# Mutating a minibinder against a bacterial acyltransferase

The binder covers a largely hydrophobic surface near the N-terminus of a bacterial acyltransferase, formed by two helical segments and the loop between them. Aromatic and aliphatic side chains dominate this patch, interspersed with serines and arginines. All structures and binding outcomes described here come from computation rather than measurement.

Target sequence: MWRGLFINWLASSPLLVNPVRASLMRLYGIRTTTNGIRPGCYFAGRDVVIGADTFVNYRCFFDGSAPIRIGKKCGIGMEVLFCTSTHIMGSATERAGHVNPQPITVGDGCWIGARSVILPGVTIGDGCVIGAGAVVNKDCAPNGMYAGVPARRVKELPVED

Starting binder sequence: GFKFSSDTSEAVRKFVDSVDAVLDSGDITEEDKEALARMANQLSEEDLEEAYRLLEELAERRQ

Predicted complex (target, then binder):
Amino acid sequence: MWRGLFINWLASSPLLVNPVRASLMRLYGIRTTTNGIRPGCYFAGRDVVIGADTFVNYRCFFDGSAPIRIGKKCGIGMEVLFCTSTHIMGSATERAGHVNPQPITVGDGCWIGARSVILPGVTIGDGCVIGAGAVVNKDCAPNGMYAGVPARRVKELPVED
Amino acid sequence: GFKFSSDTSEAVRKFVDSVDAVLDSGDITEEDKEALARMANQLSEEDLEEAYRLLEELAERRQ
């Protein structure tokens, strides 16, 4: 816990070269071969996999209360929030009931727009584009563009090169 | 105090000592972060692994 706070703090430095930042994150426990993690990202837990050739832009937040898996060749926009924390809805006197963290999975080749929110339990299929500022509250079938709050499929994307 | 093995490089020793000093401080600053970042940039991945192990050992001794 204390070491995670220290590593996230040091890794936020823009003076670190990208390979050193990535090495610090791997030593913390993040499973990745990418060196493309930009400054200011925060990993609240260690159970995160980031696939090869994925880049993670500035100030993304990885909740980490349940597993987060991100595939290869993804582009993660700045300030994206991966939220795995949730609760069973409780009574009127305490709506946040028992903790119920749920994992997030992002497939290969996805482009996740800046400031989008990926909610607990969501699976985003391969080749999706998530519009900036979207709130993704449901699974996304592959090769679609999803946008809005809540995000909905707004366009079919080509599956061929 | 903490005692480095004879195998530990000077760069690793300096980095670990600097981190230990910052963690002992009651007032951790942005200047501290940037100084540590500059030191870390000079370390190989192998050196960073060794530094991390030593820092884990130091953290356990502080409990």

The binder has 63 residues and three helices. Helix 1 and the following loop meet target W2, F6 and W9, helix 2 runs from F6 to the target loop at S13 to V17, and helix 3 reaches R3, I7, S23, R26 and L27. Each mutant is built on, and compared with, the best design so far, called the incumbent.

## A59M

In the presence of A59M, predicted binding to the target appears enhanced. Binder A59, late in helix 3, has no stable contact, whereas methionine reaches target W2. A long, flexible, nonpolar side chain suits an indole ring, and this contact plausibly outweighs the loss of the salt bridge between binder E45 and target R26. A59M is carried forward.

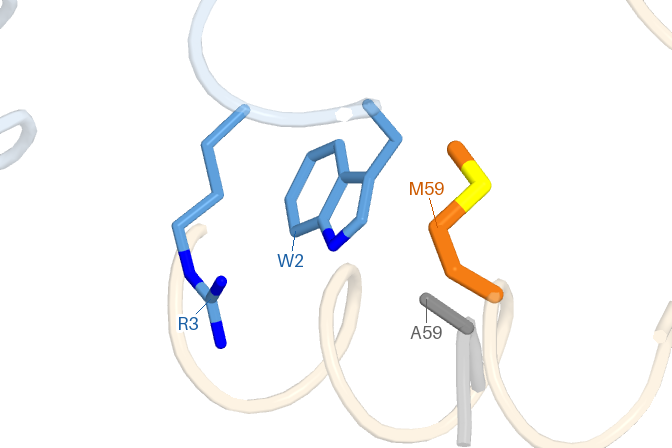
A59M beside target W2 and R3, with the old side chain in gray, the new one in orange and target residues in blue. Dashes in these pictures mark polar contacts in a single prediction; the text follows the consensus of the predictions, so the two can differ.

## I28F + E56D

I28F + E56D is expected to leave binding about as it is. In the binder loop, I28 touches target W9, while phenylalanine spans both F6 and W9. Binder V22 also gains contact with W9, and L23 and L36 with F6. In helix 3, the shorter D56 keeps the salt bridge to target R3 but no longer reaches W2. A gain and a loss may cancel, and neither mutation is kept.

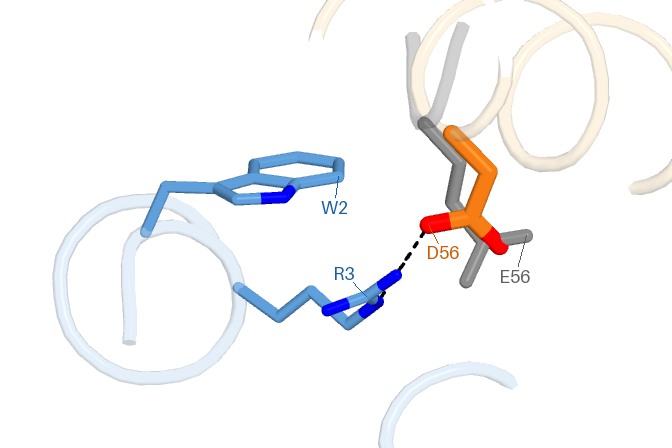
E56D with target W2 and R3.

## L48E

According to the prediction, the L48E mutant binds the target far worse than the incumbent. Binder L48, in helix 3, only grazes target V20, S23, L24 and L27, and glutamate grazes just V20 and S23. Binder E49, Y52 and M59 lose their respective contacts with L27, I7 and W2. A polar group is probably costly in this mostly nonpolar space, however light the original contacts. L48 stays.

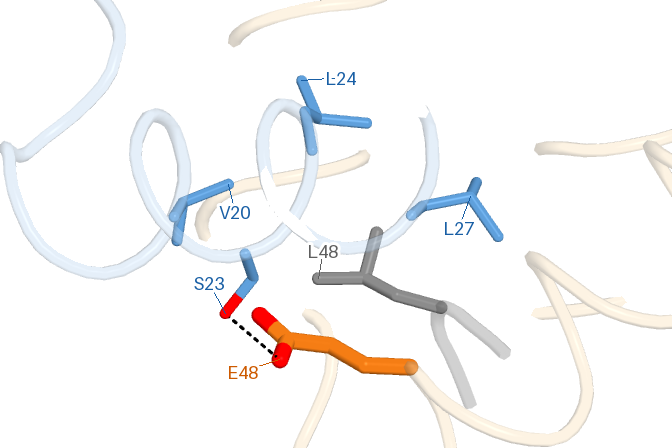
L48E among target V20, S23, L24 and L27.

## I28F + D32N

For the I28F + D32N mutant, the computed affinity improves. Binder F28 again bridges target F6 and W9, with the same added contacts from V22, L23 and L36, although Y52 leaves target I7. Position 32, in helix 2, only brushes W9 as either residue. Aromatic packing and the removal of a charge near the indole could both help, but their contributions are not separated. Both mutations are carried forward.

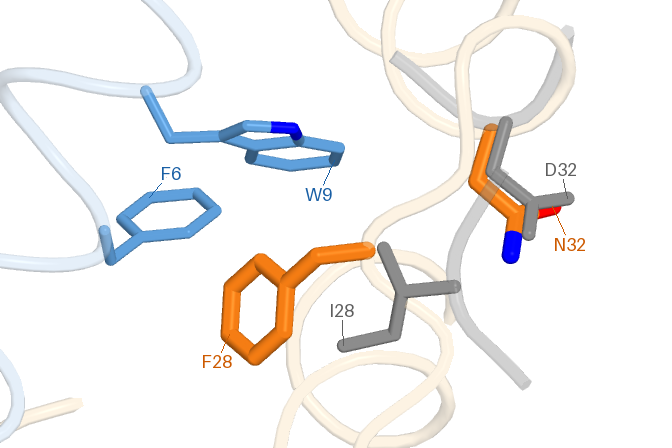
I28F + D32N next to target F6 and W9.

## V19A

If V19A is tested, it is predicted to come out ahead of the incumbent. Position 19, in binder helix 1, contacts target F6 as either valine or alanine. With alanine, binder F15 reaches target L10, and F28 adds contact with L5 and a backbone hydrogen bond to W9, while Y52 loses W2. The smaller, helix-favoring residue may let its neighbors settle closer to the target. V19A joins the incumbent.

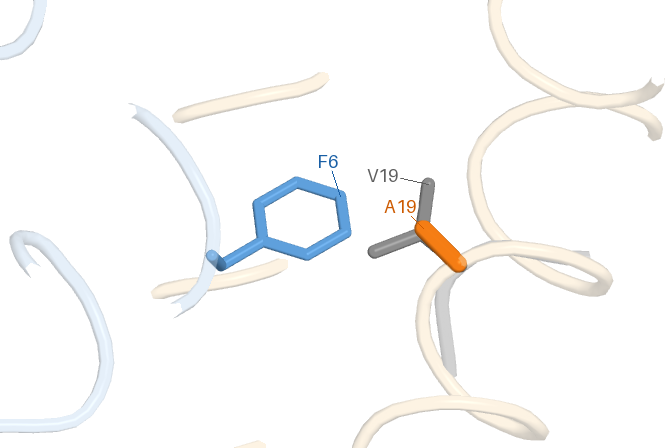
V19A facing target F6.

## L55E

In the prediction, L55E in the binder weakens binding to the target. Both side chains at this helix 3 position lie against target W2, but a carboxylate is probably a poorer partner for the ring than leucine. The hydrogen bond from binder F28 to target W9 and the contact of Y52 with I7 disappear. A new hydrogen bond from binder E45 to target S23 apparently does not compensate, and L55 is retained.

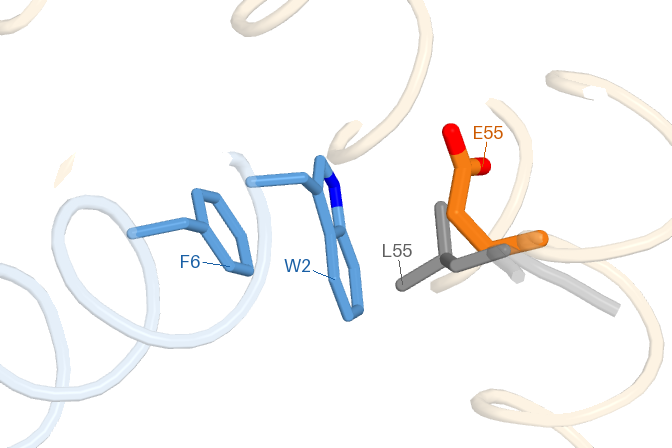
L55E with target W2 and F6.

## F15V + Y52G

With F15V + Y52G present, modelled binding appears diminished. In binder helix 1, valine loses the contact F15 makes with target L10. In helix 3, Y52 hydrogen-bonds to target R3 and rests against R3, I7 and L27, whereas glycine only skims L27. Both mutations remove nonpolar surface, and glycine may also destabilize the helix, so neither can be singled out. Both are discarded.

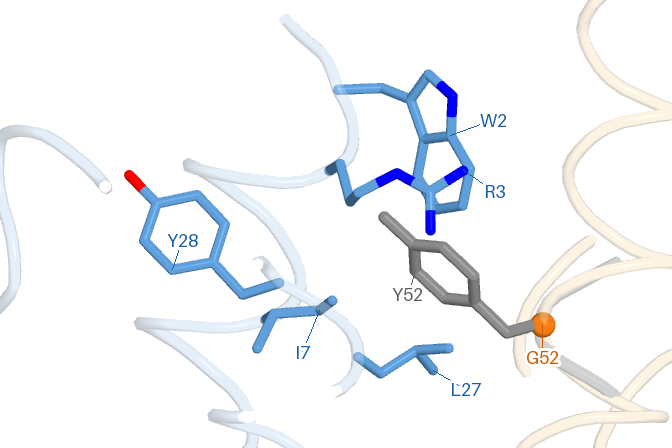
Y52G amid target W2, R3, I7, L27 and Y28.

## E34K

E34K is expected to leave binding essentially unchanged. Binder E34, in helix 2, hydrogen-bonds to target S13 and lies against L15. Lysine gives up the hydrogen bond but keeps the L15 contact. Tolerance of a charge reversal suggests that neither the charge nor the bond contributes much. The incumbent stands.

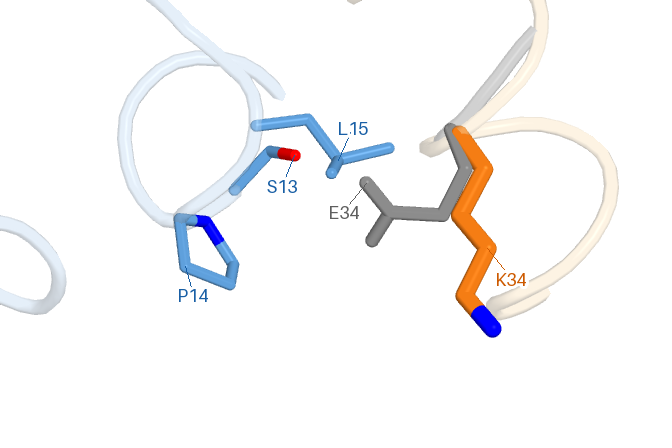
E34K beside target S13, P14 and L15.

## E34D + L55R

The E34D + L55R mutant is predicted to bind far worse than the incumbent. Binder D34 keeps target L15 and loses the bond to S13, while R55 still touches W2. Elsewhere, binder F28 loses target L5 and its hydrogen bond to W9, and N32 parts from W9. The earlier single mutants point toward a charge at position 55 as the likelier cause, although this pair does not isolate it. Neither mutation is adopted.

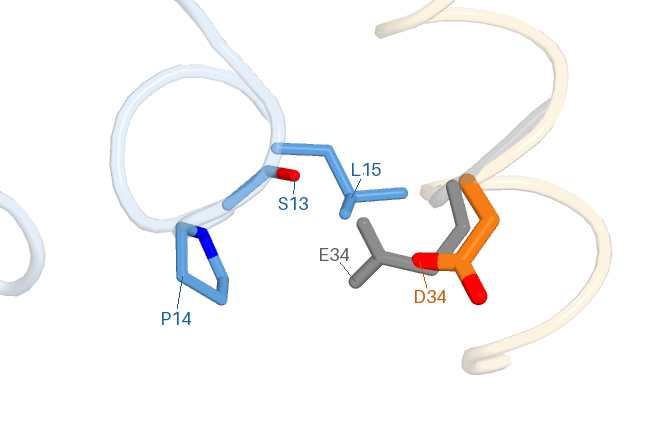
E34D near target S13, P14 and L15.

## L48H + L55I

For L48H + L55I, the computed affinity declines sharply. Of the four target residues near binder L48, histidine retains only a light touch on V20, and I55 contacts F6 in place of W2. Binder L23 also loses W2, and E45 loses S23 and its salt bridge to R26. A polar ring at 48 and a β-branched residue at 55 could each disturb the seating of helix 3. Both leucines remain.

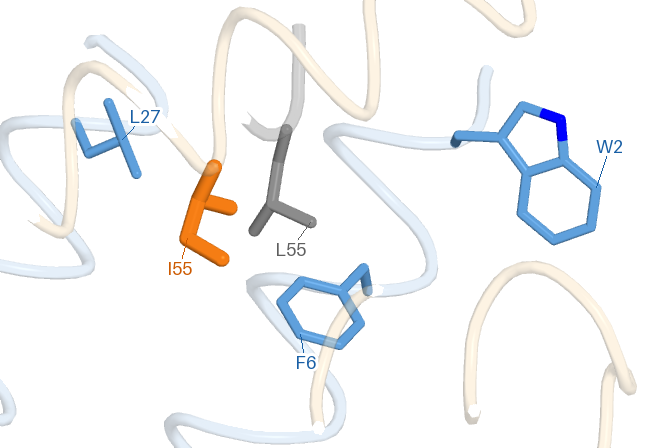
L55I with target W2, F6 and L27.

## Y52K

Tested alone, Y52K is predicted to fall behind the incumbent. The binder's lysine keeps target L27 but trades R3 and I7 for contact and a hydrogen bond with S23. Binder E45 loses S23 and R26, and E49 loses L27. As with glycine here, the missing ring is a plausible cause, since tyrosine offers both a broad nonpolar face and a hydroxyl group. Y52 is kept.

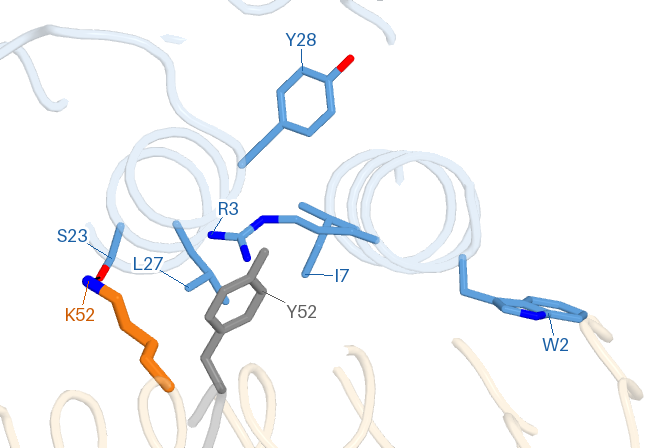
Y52K among target W2, R3, I7, S23, L27 and Y28.

## M59W

As modelled, M59W in the binder leaves binding to the target about the same. Tryptophan contacts target W2 as methionine does, and binder Y52 adds a contact with W2 and a hydrogen bond to the L27 backbone. These additions bring no clear benefit, suggesting that a nonpolar side chain long enough to reach W2 suffices. M59 stays.

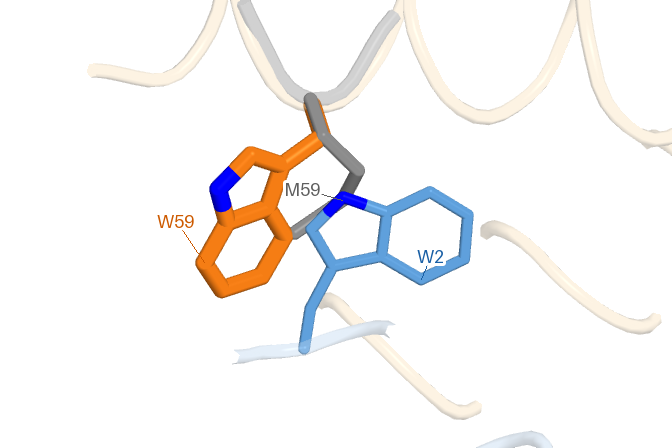
M59W against target W2.

## E34P

In the presence of E34P, predicted binding appears unaffected. Proline loses the hydrogen bond to target S13 and only brushes L15. Binder T29 gains a backbone hydrogen bond to target W9, while L36 loses F6. Proline often disrupts helices, so its tolerance reinforces the inference that position 34 is permissive. The incumbent is unchanged.

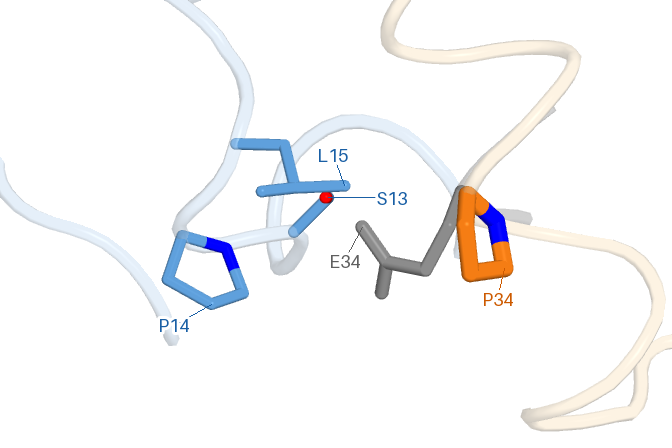
E34P alongside target S13, P14 and L15.

## V22F + L23R

V22F + L23R is expected to weaken binding greatly. In binder helix 1, V22 contacts target W9, and L23 contacts W2 and F6. F22 has no lasting contact, R23 merely grazes W2, and binder F28 loses L5, F6 and its hydrogen bond to W9. Excess bulk, a charge among the aromatic rings, or both may disrupt this cluster. The pair is dropped.

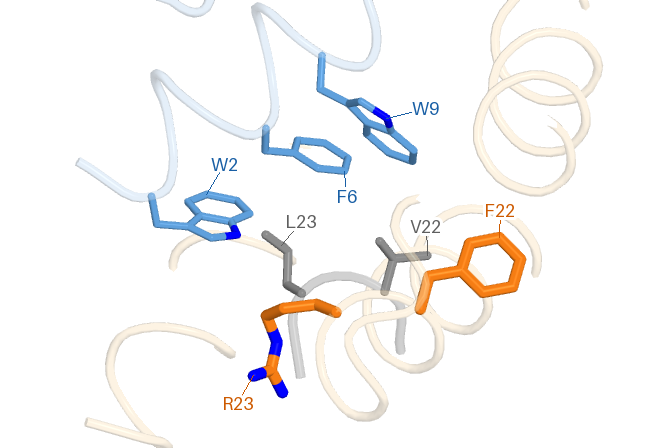
V22F + L23R with target W2, F6 and W9.

## E49I

According to the prediction, the E49I mutant binds much as the incumbent does. Either residue at this position in binder helix 3 touches target L27, and no other contact changes. The methylene groups of glutamate may already supply what this contact needs. E49 is retained.

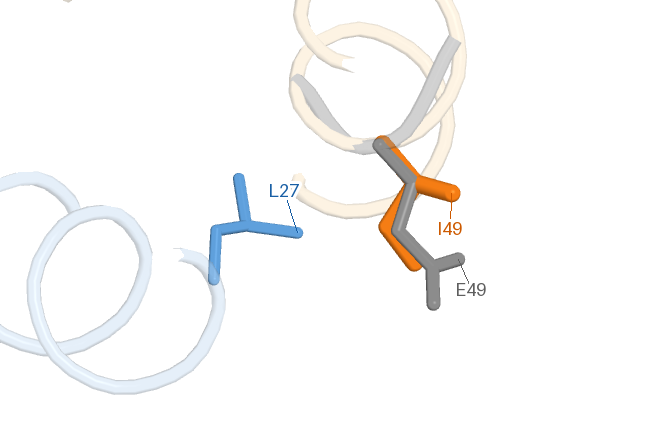
E49I next to target L27.

## L23Y

For the L23Y mutant, the modelled affinity declines. The binder's tyrosine keeps target W2 but loses F6. Binder F28 also loses L5, and E45 loses S23 and R26, although Y52 gains contacts. Like arginine, tyrosine is larger and more polar than leucine, and it probably fits poorly between the target's rings. L23 stays.

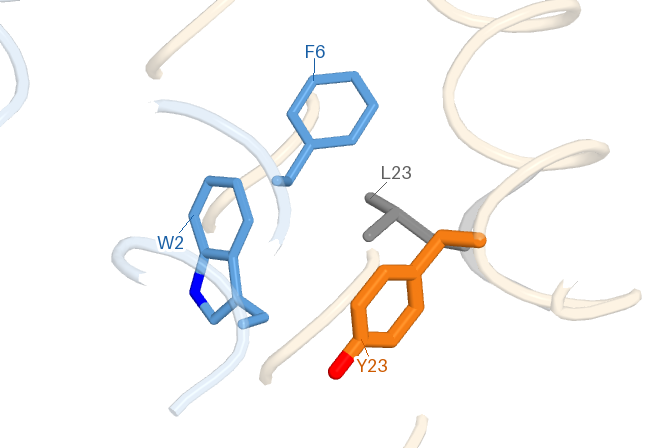
L23Y with target W2 and F6.

## N32M

If N32M is tested, it is predicted to finish level with the incumbent. Binder N32 rests against target W9 in the incumbent, and methionine does the same without altering other contacts. The amide therefore seems inessential, and added hydrophobicity brings no evident gain. The mutation is not kept.

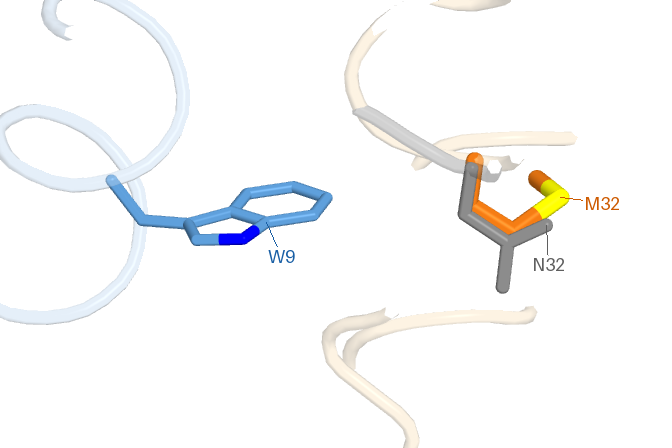
N32M beside target W9.

## The best design and what the target favors

The best design carries V19A + I28F + D32N + A59M. It is predicted to bind far better than the starting design, with a confidently modelled interface.

Final binder sequence: GFKFSSDTSEAVRKFVDSADAVLDSGDFTEENKEALARMANQLSEEDLEEAYRLLEELMERRQ

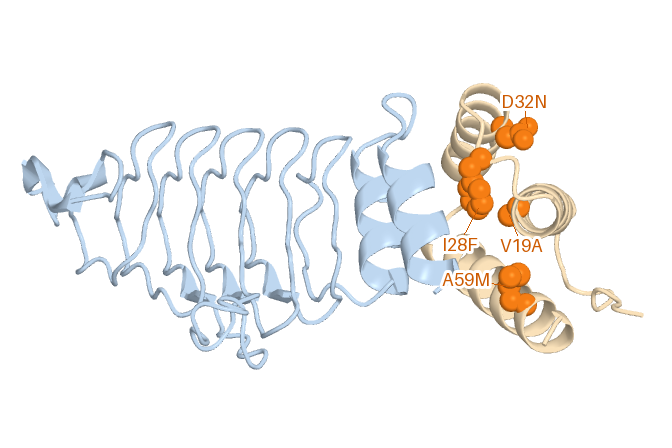
The final complex, with the target in pale blue, the binder in pale orange and side chains that differ from the start as orange spheres.

The predictions favor close nonpolar packing around target W2, F6 and W9. On the binder, this means a small residue at 19, leucine at 23 and 55, and methionine or tryptophan at 59. F28 is favored together with N32, for which methionine can substitute. F15 and V22 also contribute contacts, but are mutated only in pairs. Toward target I7 and L27, helix 3 is best served by tyrosine at 52 and leucine at 48.

Binder K33 and N41 hydrogen-bond to target S12 and the loop backbone, respectively, and E45 and E56 form salt bridges with R26 and R3, although the need for these bonds is not tested directly. Positions 34 and 49 tolerate the single substitutions tried. The predictions argue against charge at 48 or 55, larger polar residues at 23, and removal of the aromatic ring at 52.